Biochemist: The target is uL29, a protein of the large ribosomal subunit in bacteria. The chain used here, which may be one domain of it, is: MSKARDELNILRNLSDEELLRRVDELKRTLFALRSLVKIEGKGNSGQIRNAKKEIARILTIIRERQISKEKNTYKK

Structural biologist: The site is mostly helical. One stretch runs from Lys3 to Leu33, with Leu14 in a loop, and the other from Gln47 to Glu54. Greasy residues such as Ile10, Leu11 and Leu26 sit among charged ones such as Glu7, Arg22 and Glu25, so a binder has to satisfy both kinds.

Biochemist: The binder is a nanobody, numbered straight along its chain rather than by an antibody scheme. The starting design is: QVQLVESGGGLVQAEGSLRLSCLVSGDIGSLFSIGWYRQAPGKQREFVARINNYDYPTYADSVRGRFTISKDNSKKTLYLQMGSLQPEDTAVYYCRLIEGGSYWGQGTQVTVSS

This is the structural model for those sequences.
């Protein structure tokens, strides 16, 4: 199984509330990772890239769910 | 299949310390969050602490500064170091893993006497 498929499955099974909490945590995680690179010179670019990708994916899922709700509303 | 087994609960006097462990068995994907919840008698289960796959911890306000969450990937074990324990910390403590679904341990009782 690919890592990307596992990540998508995990995110799609979370509620909207859980997704929003994870985005908030990831933004804080991303800030911490970037600060560590500046202070210690560590190469955390892979983790930074993965955190940014995860944030984007979560926001996309939330938008998809909101669009689905709006389509049902407009049909009435 | 993922299983979670908590240990380390018990009776401790106020201001005491206790370390909980959660042994994780099975294969875990790369994207997860694992942490601790607790439920006191007659109350709703509440969040205590969580650590993500990037090792970033998050704490409930009621335990910040007193509890420390950590994990040891080589031992597949999550820890909760609890300090400055008070009677209101008395609860069943549950380990929870979020990875696609939600997995719970059976819980371990922590009792803090005054």
């Amino acid at each position: 199984m690919s890592k990307a498929r596992d990540e998508l499955n995990i995110l799609r099974n979370l509620s909207d509330e859980e997704l929003l909490r994870r985005v908030d945590e990831l933004k804080r995680t991303l800030f911490a990772l970037r600060s560590l690179v500046k202070i210690e010179g560590k190469g955390n670019s892979g983790q930074i890239r993965n955190a940014k990708k995860e944030i984007a994916r979560i926001l996309t899922i939330i938008r998809e769910r909101q669009i689905s709700k709006e389509k049902n509303t407009y049909k009435k | 299949q993922v299983q979670l087994v908590e240990s380390g609960g018990g009776l401790v006097q106020a201001e005491g310390s206790l370390r909980l462990s959660c042994l994780v068995s099975g294969d875990i994907g790369s994207l997860f969050s694992i942490g601790w919840y607790r439920q006191a008698p007659g109350k709703q289960r509440e969040f205590v602490a969580r650590i993500n796959n990037y090792d970033y911890p998050t704490y409930a306000d009621s335990v910040r500064g007193r509890f420390t969450i950590s994990k040891d990937n080589s031992k597949k074990t999550l820890y909760l170091q609890m300090g400055s324990l008070q009677p209101e910390d008395t609860a069943v403590y549950y380990c929870r893993l979020i990875e696609g679904g939600s997995y719970w341990g059976q819980g371990t009782q922590v009792t803090v006497s005054s």

Structural biologist: Everything we discuss, structures and binding outcomes alike, is computed by a model, not measured at the bench. In the starting model, binder Tyr54 packs on target Leu26, Thr29, Asn50 and Ala51, and hydrogen-bonds to Glu54 and the backbone of Ala51. Binder Arg50 pairs with target Glu25, Asn52 bonds to Thr29, and Asn53 to Arg22. Leu31 covers Glu7, Ile10, Leu11 and Glu54, while Tyr56 packs on Arg28, Thr29 and Ala32.

Biochemist: Quick question: does Tyr54Asn, in the second binding loop (CDR2), make the binder bind the target better?

Structural biologist: No, it is predicted to bind far worse, so the starting design stays the parent. Tyr54 has the broadest set of contacts in the interface, and with Asn there the model finds no placement it trusts. Asn is smaller and has no aromatic ring, so it probably can't cover the same surface.

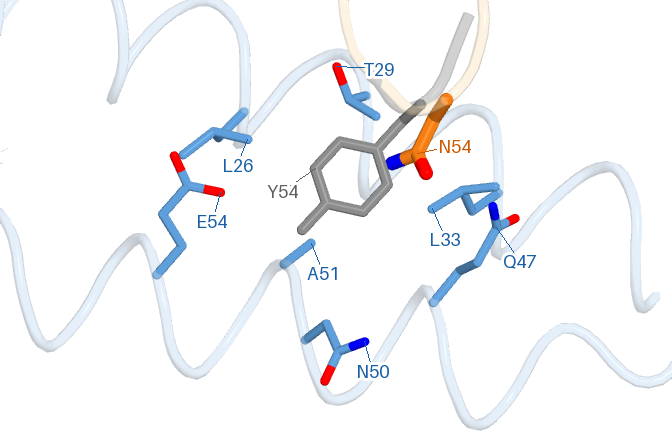
Tyr54Asn laid onto the earlier design's pose, with the old side chain gray, the new one orange and target residues including Leu26, Thr29, Ala51 and Glu54 blue. The close-ups each come from a single predicted structure, whose polar contacts are dashed; some don't hold up in repeat predictions, and the text doesn't count them.

Biochemist: Tag the Leu31Val/Asn53Met variant, which edits CDR1 and CDR2, with one of: better, worse, tie.

Structural biologist: Worse, and by a wide margin in the prediction. The parent has Leu31 over Ile10 and Leu11 and Asn53 bonded to Arg22; the variant has no reliable pose. Val is a smaller greasy side chain, and Met lacks the polar group Asn offers Arg22. Either change could plausibly hurt, and the pair can't tell us which does.

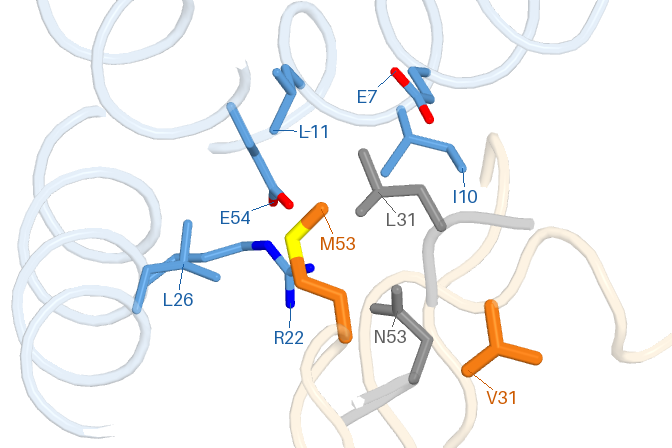
Leu31Val/Asn53Met laid onto the earlier design's pose, near target Glu7, Ile10, Leu11 and Arg22.

Biochemist: True or false: Phe32Leu, in CDR1, makes the binder a weaker binder of the target.

Structural biologist: False; it is predicted to become a stronger one, and it is the new parent. Phe32 hardly meets Arg22, whereas Leu32 packs on Ile10, Leu11 and Arg22, and its backbone hydrogen-bonds to Arg22. Asn52 also picks up Glu25. In exchange, Leu31 gives up Glu7, Ile10 and Leu11. A likely reason for the gain is that Leu, greasy but not bulky, suits the Ile10 and Leu11 patch.

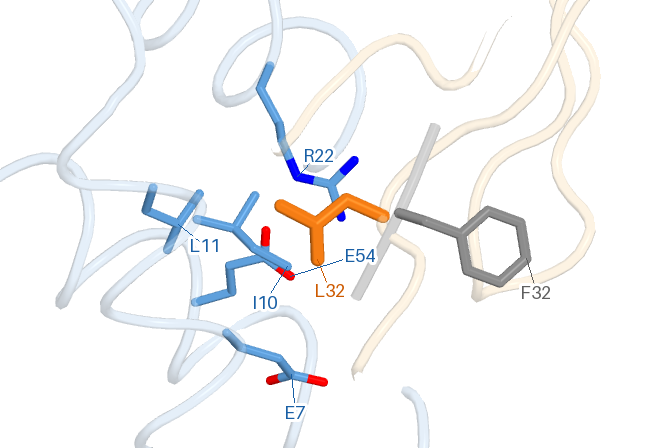
Phe32Leu near target Ile10, Leu11 and Arg22.

Biochemist: I hope you don't mind my asking, but does Thr58Asn, late in CDR2, reduce how well the binder holds onto the target?

Structural biologist: Yes, the predicted hold is greatly reduced, and the parent is unchanged. Thr58 hydrogen-bonds to Glu25; Asn58 only packs against it. Asn52 loses Glu25 as well, and Leu32 loses Leu11. Asn is polar too, so polarity alone isn't enough here. Its different size and shape may be what upsets the neighbours.

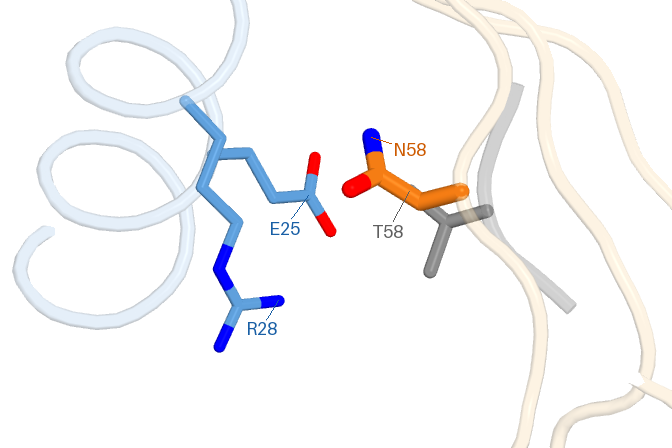
Thr58Asn near target Glu25 and Arg28.

Biochemist: How is the thermodynamic favourability of binding affected by Ser30Lys/Glu99Gln, one edit in CDR1 and one in CDR3?

Structural biologist: It is predicted to go down, so the parent stays. Ser30 loses its hydrogen bond to the backbone of Lys3, though Lys30 still packs on Glu7. Glu99 gives up a salt bridge with Arg22 and its packing on Leu14, and Gln99 hardly reaches Ile10. Binder Arg96 gains a salt bridge with target Glu18, which evidently doesn't make up the difference. Gln is neutral, so it can't replace the lost charge pair, but the two edits' shares remain unknown.

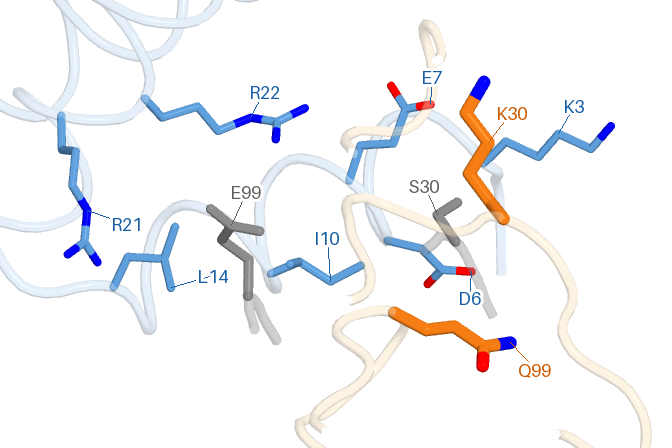
Ser30Lys/Glu99Gln near target Lys3, Glu7, Leu14 and Arg22.

Biochemist: Does Leu32Tyr/Arg50Asp make the binder bind the target better?

Structural biologist: No, it is expected to bind worse, and the parent holds. Tyr32 does well on paper: it packs on Ile10, Arg22 and Glu54 and hydrogen-bonds to the last two. Arg50, however, has a salt bridge with Glu25, and Asp50 puts a negative charge beside that same Glu. That reversal is a plausible cause, though the pair doesn't prove it. Asn52 also loses Glu25, while new contacts from Tyr37 and Phe47 to Arg21 don't rescue the design.

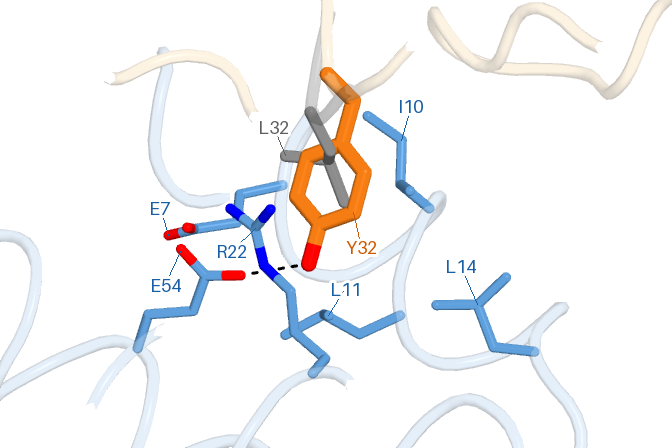
The Leu32Tyr edit near target Ile10, Leu11, Arg22 and Glu54.

Biochemist: How would you tag Leu32Asn/Ser33Ala, two neighbours in CDR1: better, worse or tie?

Structural biologist: Worse, again by a large predicted margin. The parent's Leu32 packs on Ile10 and Leu11, and Ser33 hydrogen-bonds to Arg22. The variant gives no dependable pose. Asn is a poor match for a greasy patch, and Ala can't make Ser's side-chain hydrogen bond, so both edits are suspects.

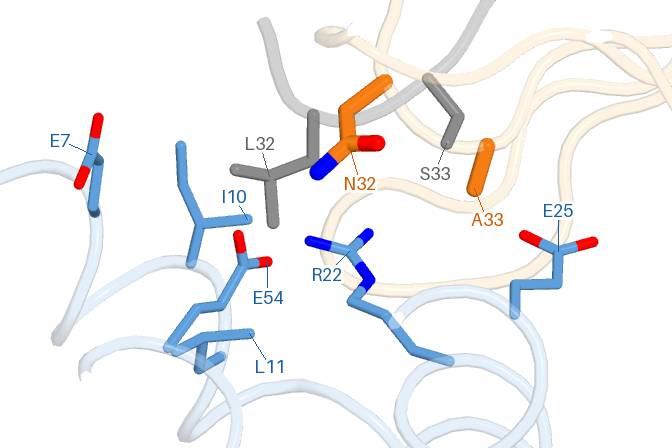
Leu32Asn/Ser33Ala near target Ile10, Leu11, Arg22 and Glu25.

Biochemist: True or false: Asn53Ile/Glu99Asp makes for a weaker binder.

Structural biologist: True, and much weaker by the model's estimate; the parent is kept. Asn53 and Glu99 both engage Arg22 in the parent, and the variant's pose can't be trusted. Ile has nothing polar to offer Arg22. Asp keeps the negative charge but is shorter, so it may not reach as well. The effects aren't separated.

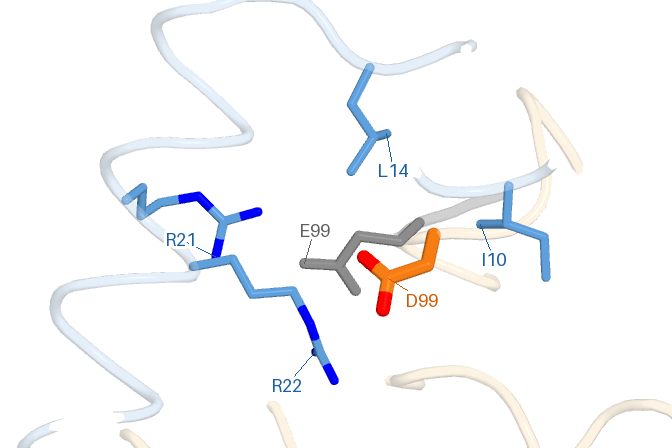
The Glu99Asp edit laid onto the earlier design's pose, near target Ile10, Leu14 and Arg22.

Biochemist: If I may ask, does Asn52Leu, in CDR2, reduce the binder's hold on the target?

Structural biologist: Yes, the modelled hold drops sharply, and the parent doesn't change. Asn52 hydrogen-bonds to both Glu25 and Thr29. Leu can't form side-chain hydrogen bonds, which probably leaves those polar partners unsatisfied. The model no longer settles on a convincing complex.

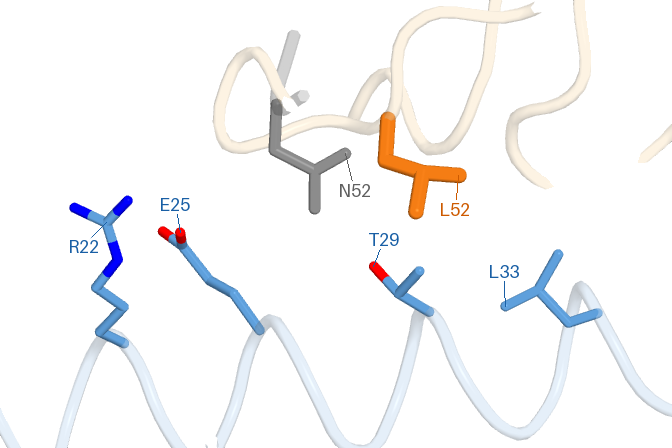
Asn52Leu near target Arg22, Glu25, Thr29 and Leu33.

Biochemist: And how is the favourability of binding affected by Asn52Ala, a smaller replacement at the same position?

Structural biologist: It goes down, also by a lot in the prediction, so the parent remains. Ala is far less bulky than Leu, yet the pose is just as unreliable. What the two replacements share is the loss of Asn's polar side chain, so the hydrogen bonds to Glu25 and Thr29 look like the feature that matters.

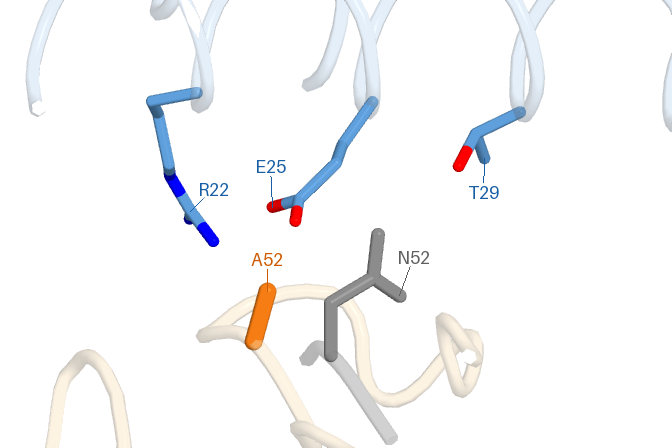
Asn52Ala near target Arg22, Glu25 and Thr29.

Biochemist: Does Leu32Asp, a single edit in CDR1, improve binding?

Structural biologist: No, it is predicted to bind far worse, and Leu32 stays in the parent. An acid might seem attractive near Arg22, but no credible pose emerges. Leu32 also packs on Ile10 and Leu11, and burying a charge against those greasy side chains is probably costly.

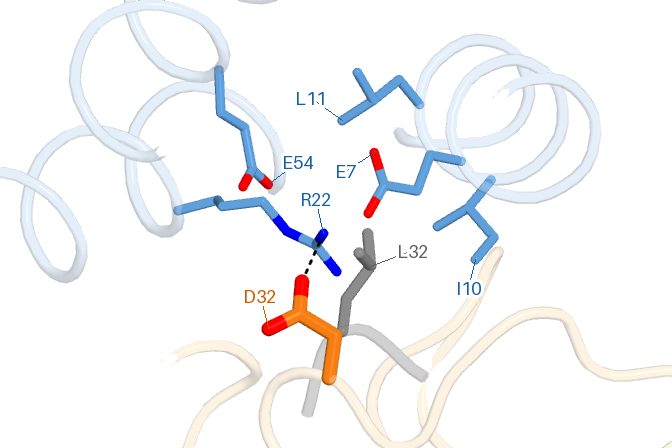
Leu32Asp near target Glu7, Ile10, Leu11 and Arg22.

Biochemist: Better, worse or tie for Asn53Asp/Gly100Arg, in CDR2 and CDR3?

Structural biologist: Better, according to the prediction, and this pair becomes the new parent. Asn53's hydrogen bond to Arg22 becomes a salt bridge from Asp53, although Asp53 also sits near the like charges of Glu7 and Glu54. Gly100 has almost no contact, while Arg100 packs on Ile10. Opposite charges at Arg22 and a longer side chain at 100 may both help, but we can't divide the credit.

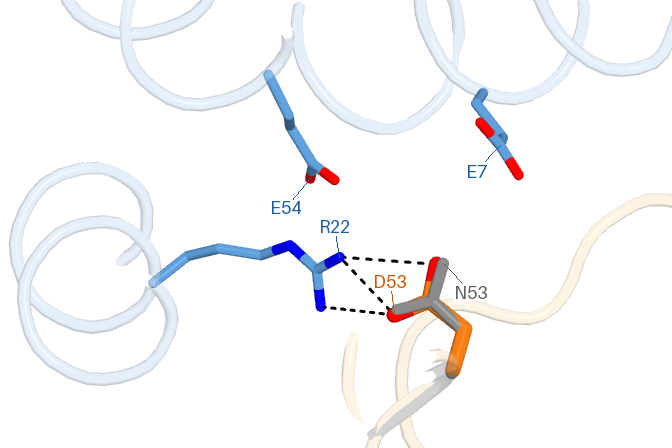
The Asn53Asp edit near target Glu7, Arg22 and Glu54.

Biochemist: True or false: Thr58Asn/Ile98Leu weakens the binder in this new parent.

Structural biologist: True, with a large predicted loss, so the parent stands. Thr58's hydrogen bond to Glu25 disappears, and Asn58 only grazes Glu25 and Arg28. Leu32 loses Leu11 too. Residue 98 has no steady target contact before or after. Thr58Asn alone was also far worse in the earlier parent, so it is the likelier culprit, though Ile98Leu isn't tested alone.

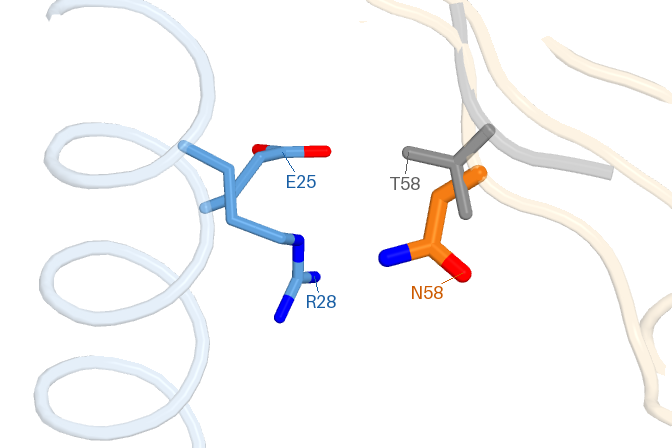
The Thr58Asn edit near target Glu25 and Arg28.

Biochemist: Does Leu32Tyr/Thr58Asn loosen the binder's grip on the target?

Structural biologist: Yes, the grip is predicted to loosen severely, and the parent is retained. Leu32 packs on Glu7, Ile10, Leu11 and Arg22, and Thr58 bonds to Glu25; the variant has no trustworthy pose. Asn58 again removes a Thr that suits Glu25, which may account for much of the loss. This pair says little about Tyr32 itself.

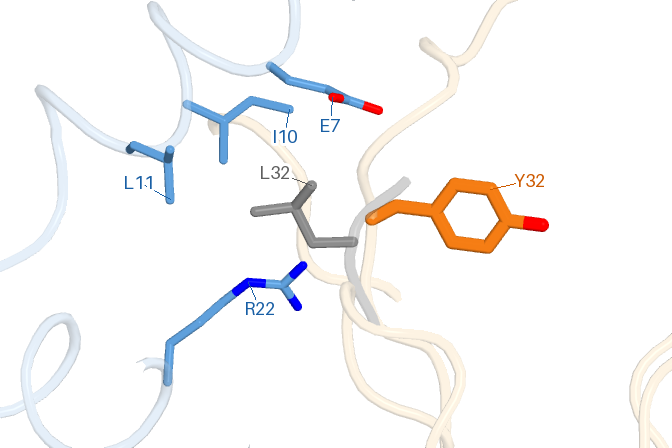
The Leu32Tyr edit laid onto the earlier design's pose, near target Glu7, Ile10, Leu11 and Arg22.

Biochemist: What happens to the favourability of binding with Leu32Tyr/Ile34Leu, both in CDR1?

Structural biologist: It goes up in the prediction, and this is the new parent. Tyr32 keeps a backbone hydrogen bond to Arg22 but loses Leu32's packing. Around it, Ser30 bonds to Glu7, Leu31 packs on Glu7 and Leu11, and Asp53 is no longer crowded by Glu7 and Glu54. Asn52 does lose its packing on Glu25. Residue 34 has no steady target contact either way, so the contacts don't show what it contributes. The gain belongs to the pair.

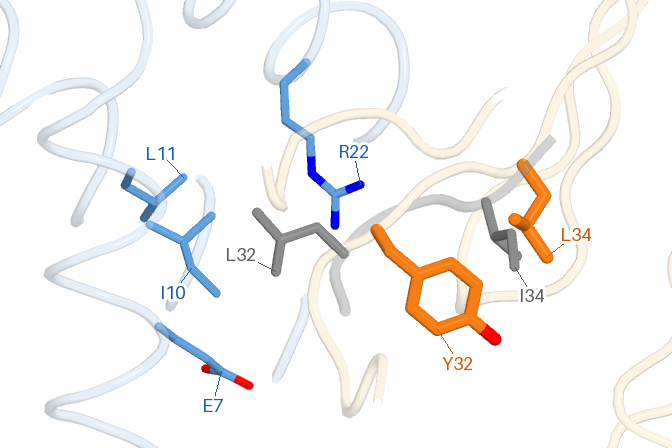
Leu32Tyr/Ile34Leu near target Glu7, Ile10, Leu11 and Arg22.

Biochemist: Does Tyr54Glu/Arg100Lys give better binding?

Structural biologist: No, much worse binding is expected, and the parent is unchanged. Tyr54 packs on Leu26, Thr29, Gln47, Asn50 and Ala51, while Arg100 packs on Ile10 and pairs with Asp6. The variant yields no firm pose. Glu lacks the aromatic ring and adds a charge, a likely problem given how badly Tyr54Asn fares. Lys keeps Arg's positive charge, but its own effect is hidden.

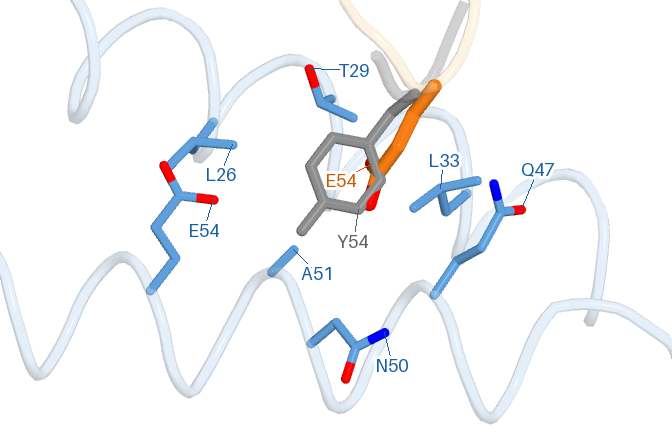
The Tyr54Glu edit laid onto the earlier design's pose, near target Leu26, Thr29, Gln47 and Ala51.

Biochemist: Which tag fits Ser33Asn, in CDR1: better, worse or tie?

Structural biologist: Worse, by a large predicted margin, so the parent stays. Asn33 actually gains a hydrogen bond to Arg22, where Ser33 has only slight contact. But Tyr32 loses its backbone bond to Arg22, and Leu31 loses its packing there. The larger Asn may be disturbing its neighbours, at a cost one new bond doesn't cover.

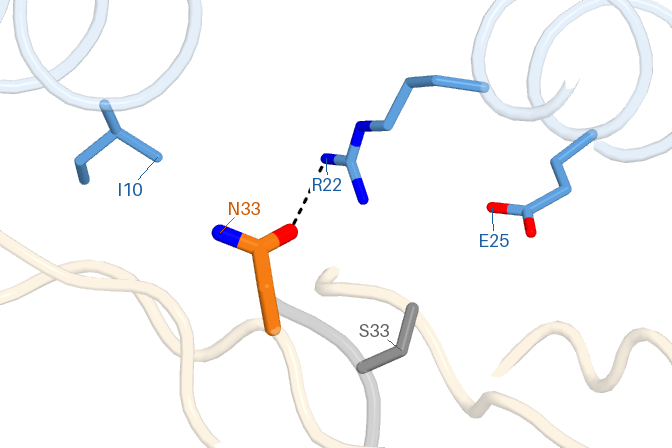
Ser33Asn near target Ile10, Arg22 and Glu25.

Biochemist: So which design comes out on top?

Structural biologist: The parent carrying Phe32Tyr, Ile34Leu, Asn53Asp and Gly100Arg relative to the start. It is predicted to bind far better than the starting design, with a confident modelled interface. Its sequence is: QVQLVESGGGLVQAEGSLRLSCLVSGDIGSLYSLGWYRQAPGKQREFVARINDYDYPTYADSVRGRFTISKDNSKKTLYLQMGSLQPEDTAVYYCRLIERGSYWGQGTQVTVSS

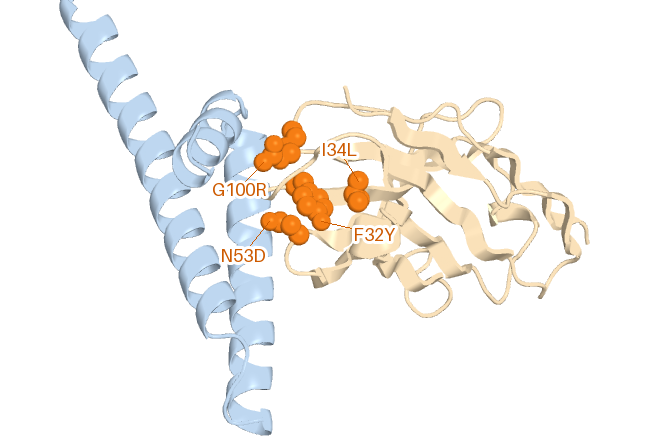
The whole final complex, with the target pale blue, the binder pale orange and the side chains that differ from the start as orange spheres.

Biochemist: What does this target want from a binder, then?

Structural biologist: The predictions favor a large aromatic at 54, where Tyr covers Leu26, Thr29 and Ala51; Asn and Glu both do badly, Glu in a pair. They favor Asn at 52 for its hydrogen bonding, since Leu and Ala each fail alone. Thr at 58 suits Glu25, and every design with Asn there is far worse.

Biochemist: And the charged positions?

Structural biologist: Match the target's charges. Arg50 pairs with Glu25, while Asp53 and Glu99 pair with Arg22. At 53, Asn works and Asp appears in a better pair, while Met and Ile appear only in failing ones. Changes at 50 and 99 were tested only in pairs, so that advice is tentative, as is the case for Arg100 beside Asp6 and Ile10.

Biochemist: That leaves CDR1.

Structural biologist: Leu at 31 covers the greasy patch, though its one replacement came in a pair. At 32, Leu beats Phe, and Tyr succeeds alongside Leu34, but Asp fails alone and Asn fails in a pair. Keep 33 small: Ser is favored over Asn. Above all, avoid trading away the Tyr54 surface or the polar contacts to Glu25 and Thr29 for a single new bond elsewhere.